Side-chain replacements in an antibody against an OsmC-like protein

The target was an OsmC-like protein from Agaricomycetes: MTLENHKYTAHATARGQGRNGEVKSNDDEGLTLRLAMPQSLGGEGDGQNPEKLFAMGYAACLLSAIQMVSNQFGKTSEAKNAVVHTQVHLGKPKDADGFALEVEIQVEGVDQELIDAGHKACPYSRALAHGAVVKVTKKD

The starting antibody Fv, with its heavy (HC) and light (LC) chains each numbered sequentially, was: VH: QVQLVQSGAEVKKPGSSVKVSCKASGGTLSPYNVSWVRQAPGQGLEWMGGILVLFDLPNYAQKFQGRVTITADESTSTAYMELSSLRSEDTAVYYCARGILKGWFAIGFDIWGQGTMVTVSS VL: DIQMTQSPSTLSASVGDRVTITCRASQSIDDDLAWYQQKPGKAPKLLIYKASTLQSGVPSRFSGSGSGTEFTLTISSLQPDDFATYYCQQYYNSPYTFGGGTKVEIK

Computed backbone of the complex, before any changes:
């Protein structure tokens, strides 16, 4: 999907090597997280990783989308108490080299109609289903 | 210091439509809900619907579904309410109101327009 | 839809009186309730939100209480500026309905 305009932009930087890497938000209320490989992949398991961050971002985004559309269904009271559970799986794809992701999501506190509407409106769901514009260039 | 300024009074015939504007001055509408509330002469307040301005996402009370259209133009900080198929029962003062948001939920209307009288008569 | 019932519909009082207005919801709305003041020919003015939180710039003689289905607006010592009509509104679930209003008149 292509955007008409940018309503909000978050900035992040990742640096460092191996078990001592970090990721941080470059904004005023910035977040800094130490990275470590999970034990199942041979790491210390004592830090954060891209799959956790993606799962957290997706859970927050989908919850927000469900709540946003709940007005149109007269279900704002239920949506205020909804809980989104995400599982992000990292594994080897059958038809390609390297690694890929799969996602499972369960939602408490609202019916399937509202879940489906929130899923359709969610930017993460849209990016996964239809793609997003990604530009990757060298920074001098 | 934010004010909502509405368009002027209208006199309409039954079966026609009216479009009322609501412009923010001294601020913007984008991070807010803008709702429309009407009040018939000598009567109470009735919520008609609203819009999440940032995403152009309206919602309507079922009573008005199919007759009301609520829109917003971020570039001009103006919201609009259009009511079609007018009847004499639609004679009222129409207010726009800014809703403070917690998440995507309005928690009260802290700024109101001055109101627009719409009279529907033959 | 959630129905909001205000009582009384009209109230006569003197300057200095303690005034109490009641609002009842047809189902629990937790504390998702606002109170507004409206004078003739004017737009409503927000007084209280979340049942008991005073809006900035509103005099402290106004207070709100309640949760669930029963809510109260109290004016501790009525002033001449307080003769008006008062409305409650729930924002627990859309559509966001108002009570029928309570007109406070000079005795």
């Amino acid at each position: 999907m292509t955007l008409e305009n940018h309503k909000y932009t978050a900035h992040a930087t990742a640096r460092g090597q191996g078990r001592n890497g970090e990721v941080k938000s470059n904004d005023d209320e910035g977040l800094t997280l130490r990275l470590a490989m999970p034990q199942s992949l041979g790491g210390e398991g004592d830090g954060q990783n891209p799959e956790k961050l993606f799962a957290m971002g997706y859970a927050a985004c989908l919850l927000s989308a469900i709540q946003m559309v709940s007005n149109q269904f007269g279900k704002t009271s239920e949506a205020k108490n909804a809980v989104v559970h995400t599982q992000v799986h990292l594994g080897k794809p059958k038809d390609a080299d390297g690694f890929a992701l799969e996602v499972e999501i369960q939602v408490e506190g609202v019916d399937q109609e509202l879940i489906d509407a929130g899923h359709k409106a969610c930017p993460y769901s849209r990016a996964l289903a239809h793609g997003a514009v990604v530009k990757v260039t060298k920074k001098d | 210091q934010v004010q909502l300024v509405q368009s002027g009074a209208e006199v309409k015939k039954p079966g026609s439509s009216v479009k009322v504007s609501c412009k923010a001055s001294g601020g913007t509408l984008s991070p807010y809900n803008v709702s429309w509330v009407r009040q018939a002469p000598g009567q109470g307040l009735e919520w008609m619907g609203g819009i999440l301005v940032l995403f152009d996402l309206p919602n309507y009370a079922q009573k008005f579904q199919g007759r009301v259209t609520i829109t917003a133009d971020e570039s001009t900080s103006t919201a609009y309410m259009e009511l079609s198929s007018l009847r004499s029962e639609d004679t009222a003062v129409y207010y726009c109101a800014r809703g403070i948001l917690k998440g995507w939920f309005a928690i009260g209307f802290d700024i109101w327009g001055q109101g627009t009288m719409v009279t529907v008569s033959s | 839809d959630i129905q909001m019932t205000q009582s009384p519909s009209t109230l006569s009082a003197s300057v200095g009186d303690r005034v109490t207005i009641t609002c009842r919801a047809s189902q629990s709305i937790d504390d998702d309730l606002a109170w507004y003041q409206q004078k003739p020919g004017k737009a409503p003015k927000l007084l209280i939100y979340k049942a008991s939180t005073l809006q900035s710039g509103v005099p402290s003689r106004f207070s709100g209480s309640g949760s669930g289905t029963e809510f109260t607006l109290t004016i501790s010592s009525l002033q001449p500026d307080d003769f008006a009509t008062y409305y409650c509104q729930q924002y627990y679930n859309s559509p966001y309905t108002f009570g029928g209003g309570t007109k406070v008149e000079i005795k």

All structures and binding effects described here were predicted, and none were measured.

The first mutant combined HC P58R, HC F105L and LC Y92S, and was expected to be a weaker binder than the start. Originally, HC Pro58 in CDR-H2 grazed target Gln72, while HC Phe105 in CDR-H3 lay against target Gln67, Thr76, Ala79 and Lys80. LC Tyr92 in CDR-L3 rested on target Ser77. Removing both rings may have cost packing, but the mutant could not be placed reliably, and the start remained the parent sequence.

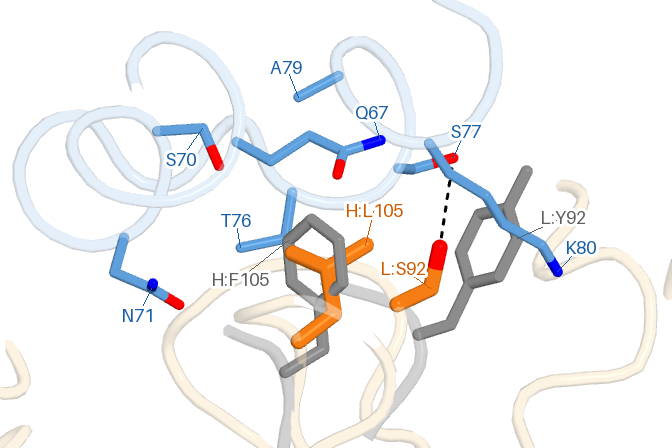
HC F105L and LC Y92S, with old side chains in gray, new ones in orange, and target residues including Gln67, Ser77 and Lys80 in blue. These views use one predicted model apiece and draw its polar contacts as dashes; a bond that most other predictions lack is treated as absent in the text.

LC S94A, in CDR-L3, was predicted to weaken binding and was dropped. The serine had hydrogen-bonded to the backbone of target Asn71, and alanine lacks the hydroxyl to do so. That was a plausible cause, although no dependable model of the complex emerged.

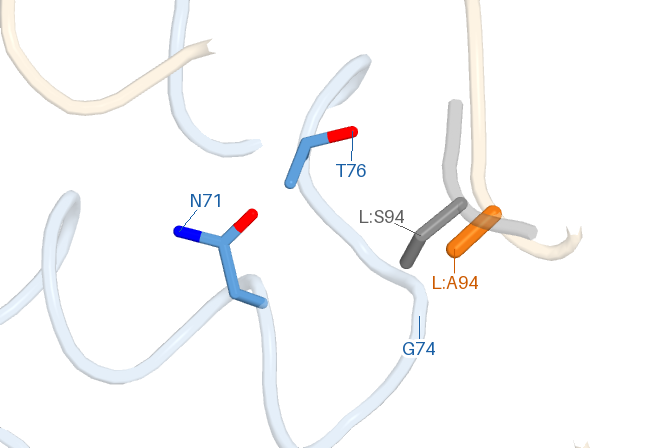
LC S94A beside target Asn71, Gly74 and Thr76.

Together, HC W104Y and LC S94T were expected to help greatly, and the pair entered the parent sequence. In CDR-H3, tyrosine preserved the tryptophan's packing against target Ser64, Gln67 and Met68 and its backbone hydrogen bond to Asn71, but gave up hydrogen bonding to Ser64. LC Thr94 bonded to target Asn71 and Thr76 just as serine had. Elsewhere, HC Leu54 left target Lys7, and LC Tyr96 lost its bond to target Asn71. These contacts did not explain the gain, and this mutant could not separate the two replacements.

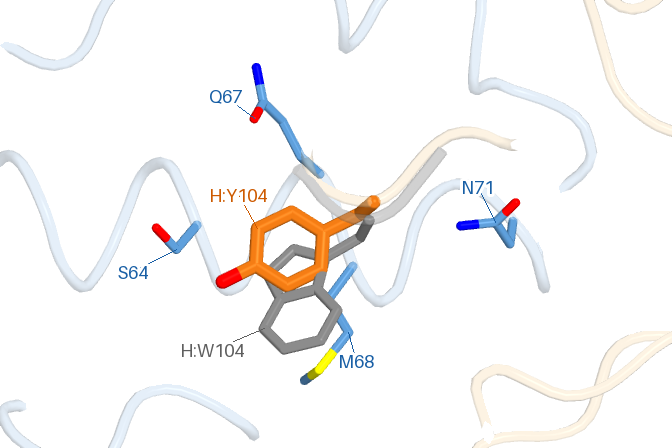
HC W104Y with target Ser64, Gln67, Met68 and Asn71.

LC Y91N, in CDR-L3, was predicted to leave binding about the same and was not kept. Both residues hydrogen-bonded to target Lys80 through their backbone, which probably made the side chain less important.

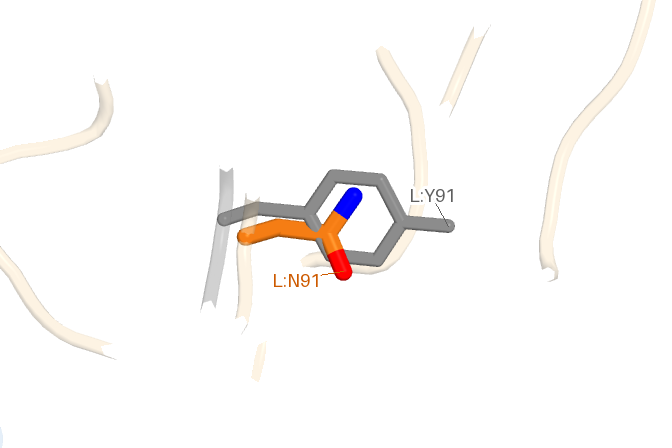
LC Y91N, with no target residue near enough to draw.

The HC P58L mutant was expected to be a much weaker binder. This position's backbone hydrogen bond to target Gln72 survived, but neighboring HC Asn59 stopped packing against that glutamine. Proline restricts the backbone and may have held CDR-H2 in a useful shape. It stayed in the parent sequence.

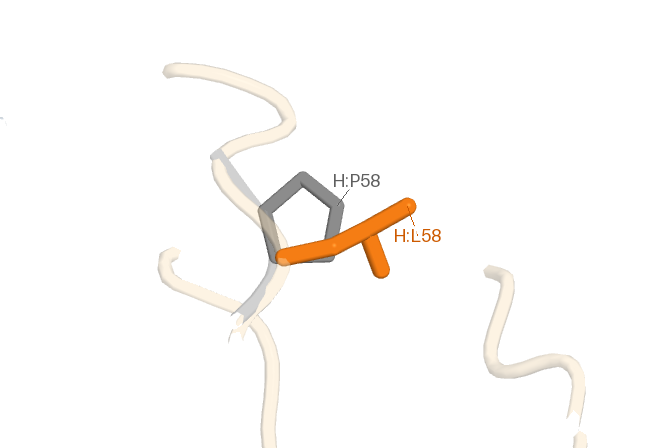
HC P58L, shown without target residues because none lay close enough.

Pairing HC L52N with LC Y92F was predicted to weaken binding sharply, and neither was retained. HC Leu52 in CDR-H2 had brushed target Met68 and Asn71, whereas asparagine made no lasting contact. LC Phe92 still rested on target Ser77 but lost the tyrosine's backbone-to-backbone bond with it. Either the added polarity near the methionine or a shift in CDR-L3 could have been responsible.

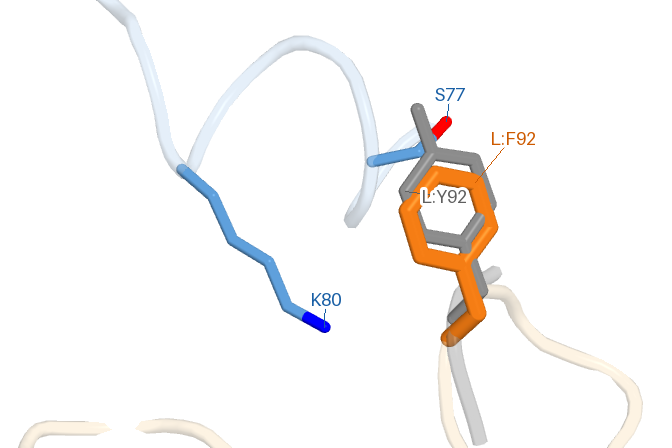
LC Y92F next to target Ser77 and Lys80.

HC L57Y, in CDR-H2, was predicted to strengthen binding and was carried forward. Leucine had covered target Met68 and Gln72, and tyrosine reached Val69 as well. Spreading a larger ring over this partly hydrophobic stretch of helix apparently outweighed the loss of backbone bonds from HC Pro58 to target Gln72 and from LC Tyr92 to target Ser77.

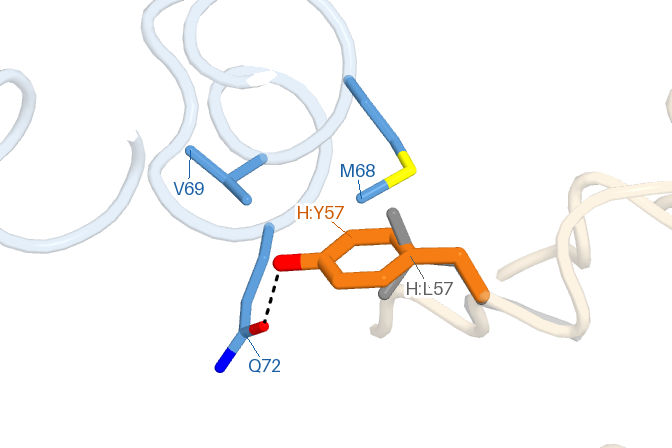
HC L57Y with target Met68, Val69 and Gln72.

LC T94S, a return to the original residue, was expected to hurt, so threonine stayed. Both residues made the same hydrogen bonds to target Asn71 and Thr76, leaving the difference unexplained by contacts. Threonine's extra methyl group may have steadied the hydroxyl or the loop. The result suggested that LC S94T had contributed to the earlier paired gain.

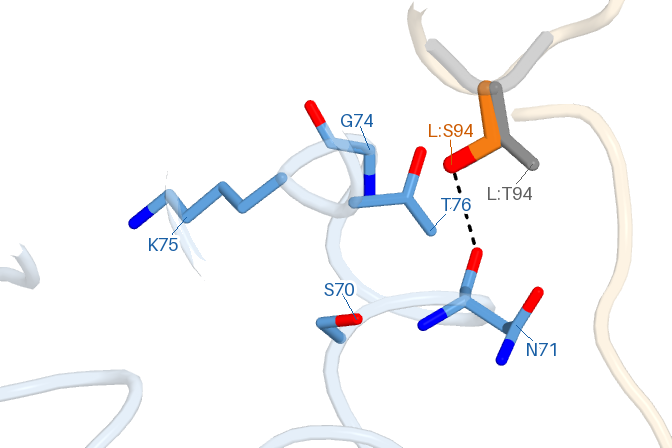
LC T94S near target Asn71, Gly74, Lys75 and Thr76.

A mutant carrying HC F55Y, HC K102E and HC A106V was expected to be a stronger binder and became the parent sequence. HC Tyr55 in CDR-H2 sat against target Met68 as phenylalanine had. The two CDR-H3 positions had no persistent target contact before or after. Altered charge or loop shape might have mattered, but the contacts offered no explanation, and no single replacement could be credited.

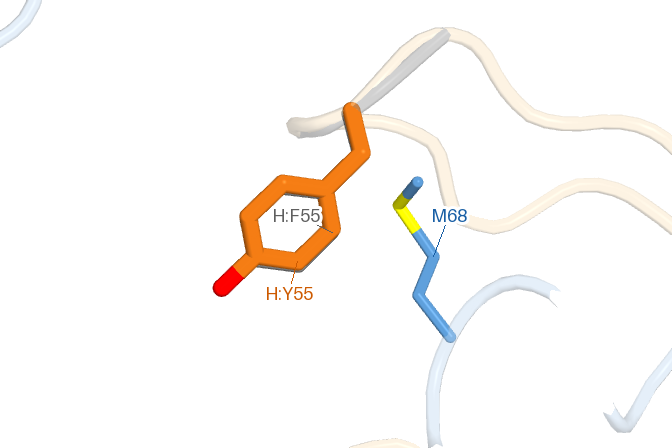
HC F55Y beside target Met68.

HC Y104D with HC F105R was expected to hurt badly and was discarded. Aspartate hydrogen-bonded to target Ser64 but gave up the ring's packing against Ser64 and Met68. Arginine lost contact with target Gln67 and Ala79 and brought a positive charge close to that of Lys80. Several CDR-L3 contacts also disappeared. New interactions, including a salt bridge from LC Asp30 to target Lys80, apparently could not offset the lost packing and likely repulsion.

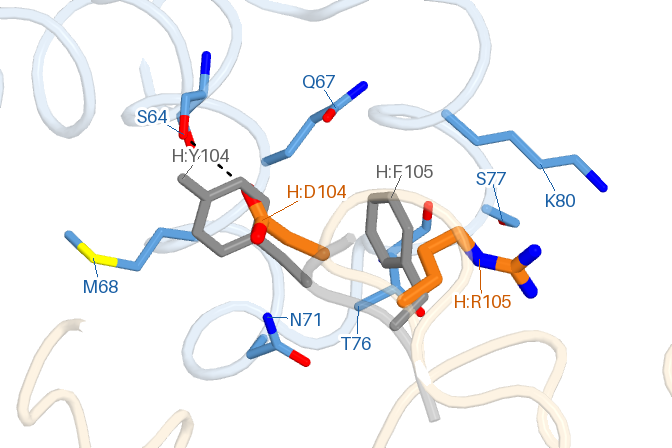
HC Y104D and HC F105R among target residues including Ser64, Gln67, Met68 and Lys80.

The combination of HC N59D, LC N93Y and LC Y96F was predicted to weaken binding greatly, leaving the parent sequence unchanged. HC Asn59 in CDR-H2 had bonded to the backbone of target Asn71, a residue that LC Tyr96 only skimmed. LC Asn93 in CDR-L3 had hydrogen-bonded to the target backbone at Gly74, Thr76 and Ser77. An asparagine amide can both donate and accept hydrogen bonds, a role that charged aspartate or bulky tyrosine might fill poorly. With no trustworthy placement for the mutant, this remained an inference.

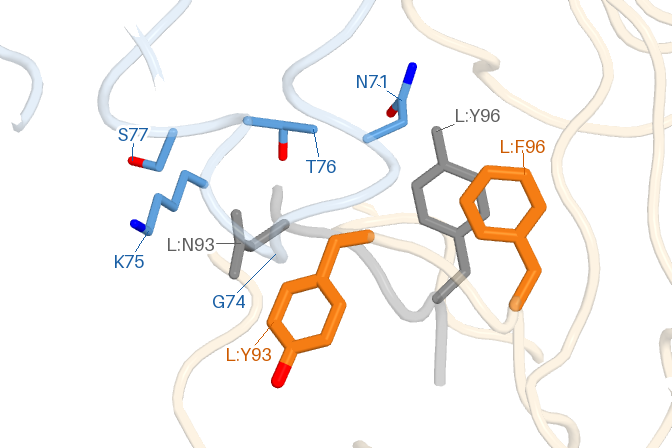
LC N93Y and LC Y96F with target Asn71 and Gly74 through Ser77.

With HC N59S, HC Y104G and LC Y92I, the antibody was expected to be a weaker binder, and none were adopted. Serine stayed against target Asn71 and Gln72 but lost the bond to the Asn71 backbone. Glycine made no stable contact where the tyrosine ring had covered the helix. Isoleucine kept its contact with target Ser77, while its backbone bonded to Thr76 in place of Lys80. The missing HC Tyr104 ring was a likely contributor, though its effect was not isolated.

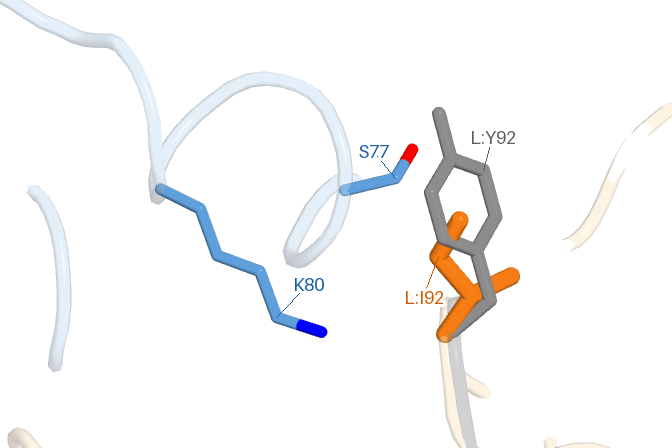
LC Y92I beside target Ser77 and Lys80.

On its own, HC F105L was predicted to weaken binding severely, so phenylalanine remained. Leucine still touched target Thr76 and Lys80 but no longer reached Gln67 or Ala79, and LC Tyr92 lost its backbone bond to target Lys80. Hydrophobicity alone seemed insufficient here: the site probably needed the breadth of a flat ring to span these residues.

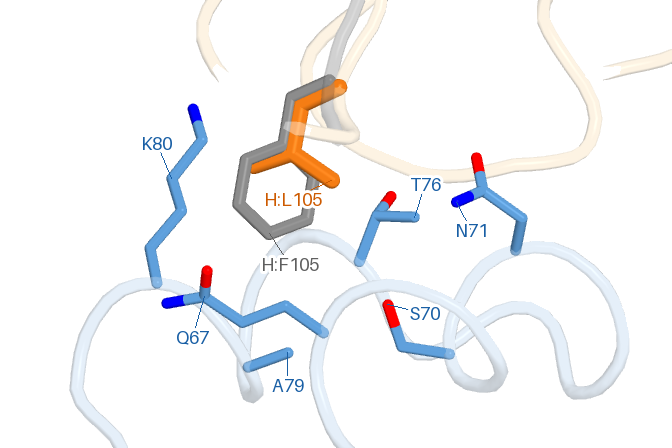
HC F105L with target residues including Gln67, Thr76, Ala79 and Lys80.

HC Y104D alone was expected to hurt and was set aside. Aspartate formed a hydrogen bond to target Ser64 but lost the packing against Ser64, Gln67 and Met68, along with the backbone bond to Asn71. HC Leu52 settled onto target Met68 and HC Tyr55 bonded to target Ser64, apparently without making up the difference. Covering this helix seemed to matter more than bonding to its serine.

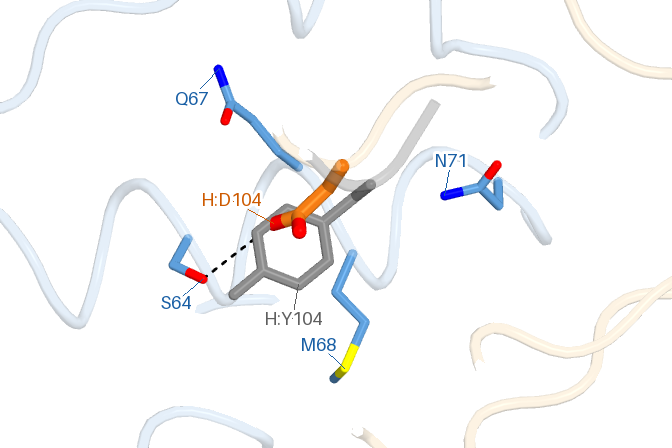
HC Y104D facing target Ser64, Gln67, Met68 and Asn71.

HC P58L plus LC N93I was expected to give a much weaker binder and was not kept. HC Pro58 had only lightly touched target Gln72, but its replacement with leucine had already been unfavorable alone. Isoleucine also lacks the amide with which LC Asn93 bonded to target Gly74, Thr76 and Ser77. Both could have contributed, though the mutant's binding position was uncertain.

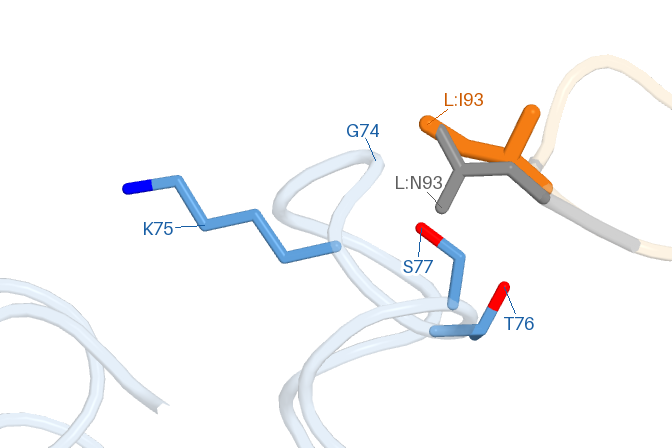
LC N93I, overlaid on the parent sequence's pose, near target Gly74 through Ser77.

HC F105A and LC N93R together were predicted to weaken binding greatly, and the parent sequence stood. Alanine removed the ring that had spanned target Gln67, Thr76, Ala79 and Lys80. Arginine put a long, charged side chain where a short amide had met the target backbone. Either change could have disrupted the fit, but there was no reliable structure to check.

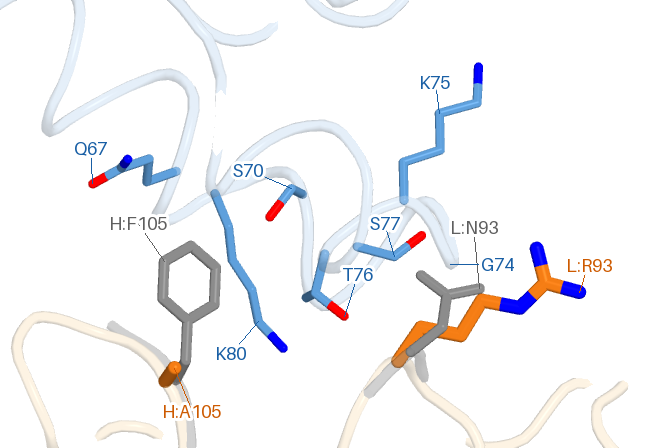
LC N93R and HC F105A, overlaid on the parent sequence's pose, with target residues including Gln67, Thr76, Ser77 and Lys80.

The best design carried HC F55Y, L57Y, K102E, W104Y and A106V, together with LC S94T. It had a confidently modelled interface and was expected to be a much stronger binder than the start.

Its sequence was: VH: QVQLVQSGAEVKKPGSSVKVSCKASGGTLSPYNVSWVRQAPGQGLEWMGGILVLYDYPNYAQKFQGRVTITADESTSTAYMELSSLRSEDTAVYYCARGILEGYFVIGFDIWGQGTMVTVSS VL: DIQMTQSPSTLSASVGDRVTITCRASQSIDDDLAWYQQKPGKAPKLLIYKASTLQSGVPSRFSGSGSGTEFTLTISSLQPDDFATYYCQQYYNTPYTFGGGTKVEIK

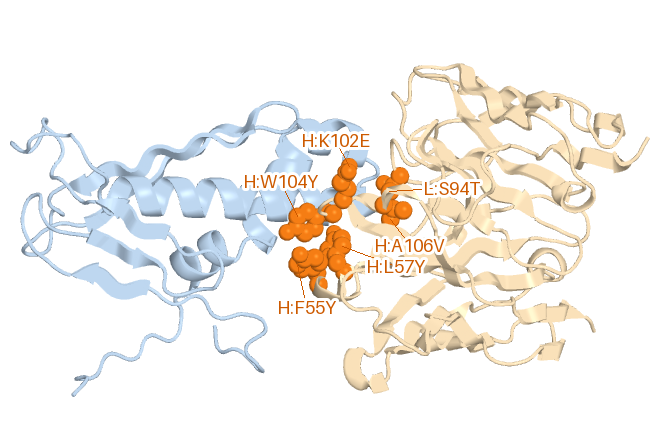
The whole final complex, with the target in pale blue, the binder in pale orange, and side chains that differ from the start as orange spheres.

Overall, the predictions favored aromatic rings against the target's helical surface: HC Tyr104 over target Ser64, Gln67 and Met68, HC Tyr57 over target Met68, Val69 and Gln72, and HC Phe105 between target Gln67 and Lys80. HC Tyr55 also covered target Met68, although it was only tested alongside HC Glu102 and HC Val106.

Along the target's exposed backbone from Asn71 to Ser77, the predictions favored compact, neutral hydrogen-bonding side chains. At LC position 94, threonine outperformed serine, and serine outperformed alanine. LC Asn93 and HC Asn59 also looked worth keeping, though they were only replaced in combinations. Salt bridges from LC Asp32 to target Lys80 and from HC Glu74 to target Lys7 persisted but were never tested.

The predictions argued against trading the rings at HC 104 and 105 for smaller or charged side chains, swapping HC Pro58 for leucine, or removing the hydroxyl at LC 94. Where ring packing was lost, new polar contacts did not restore predicted binding.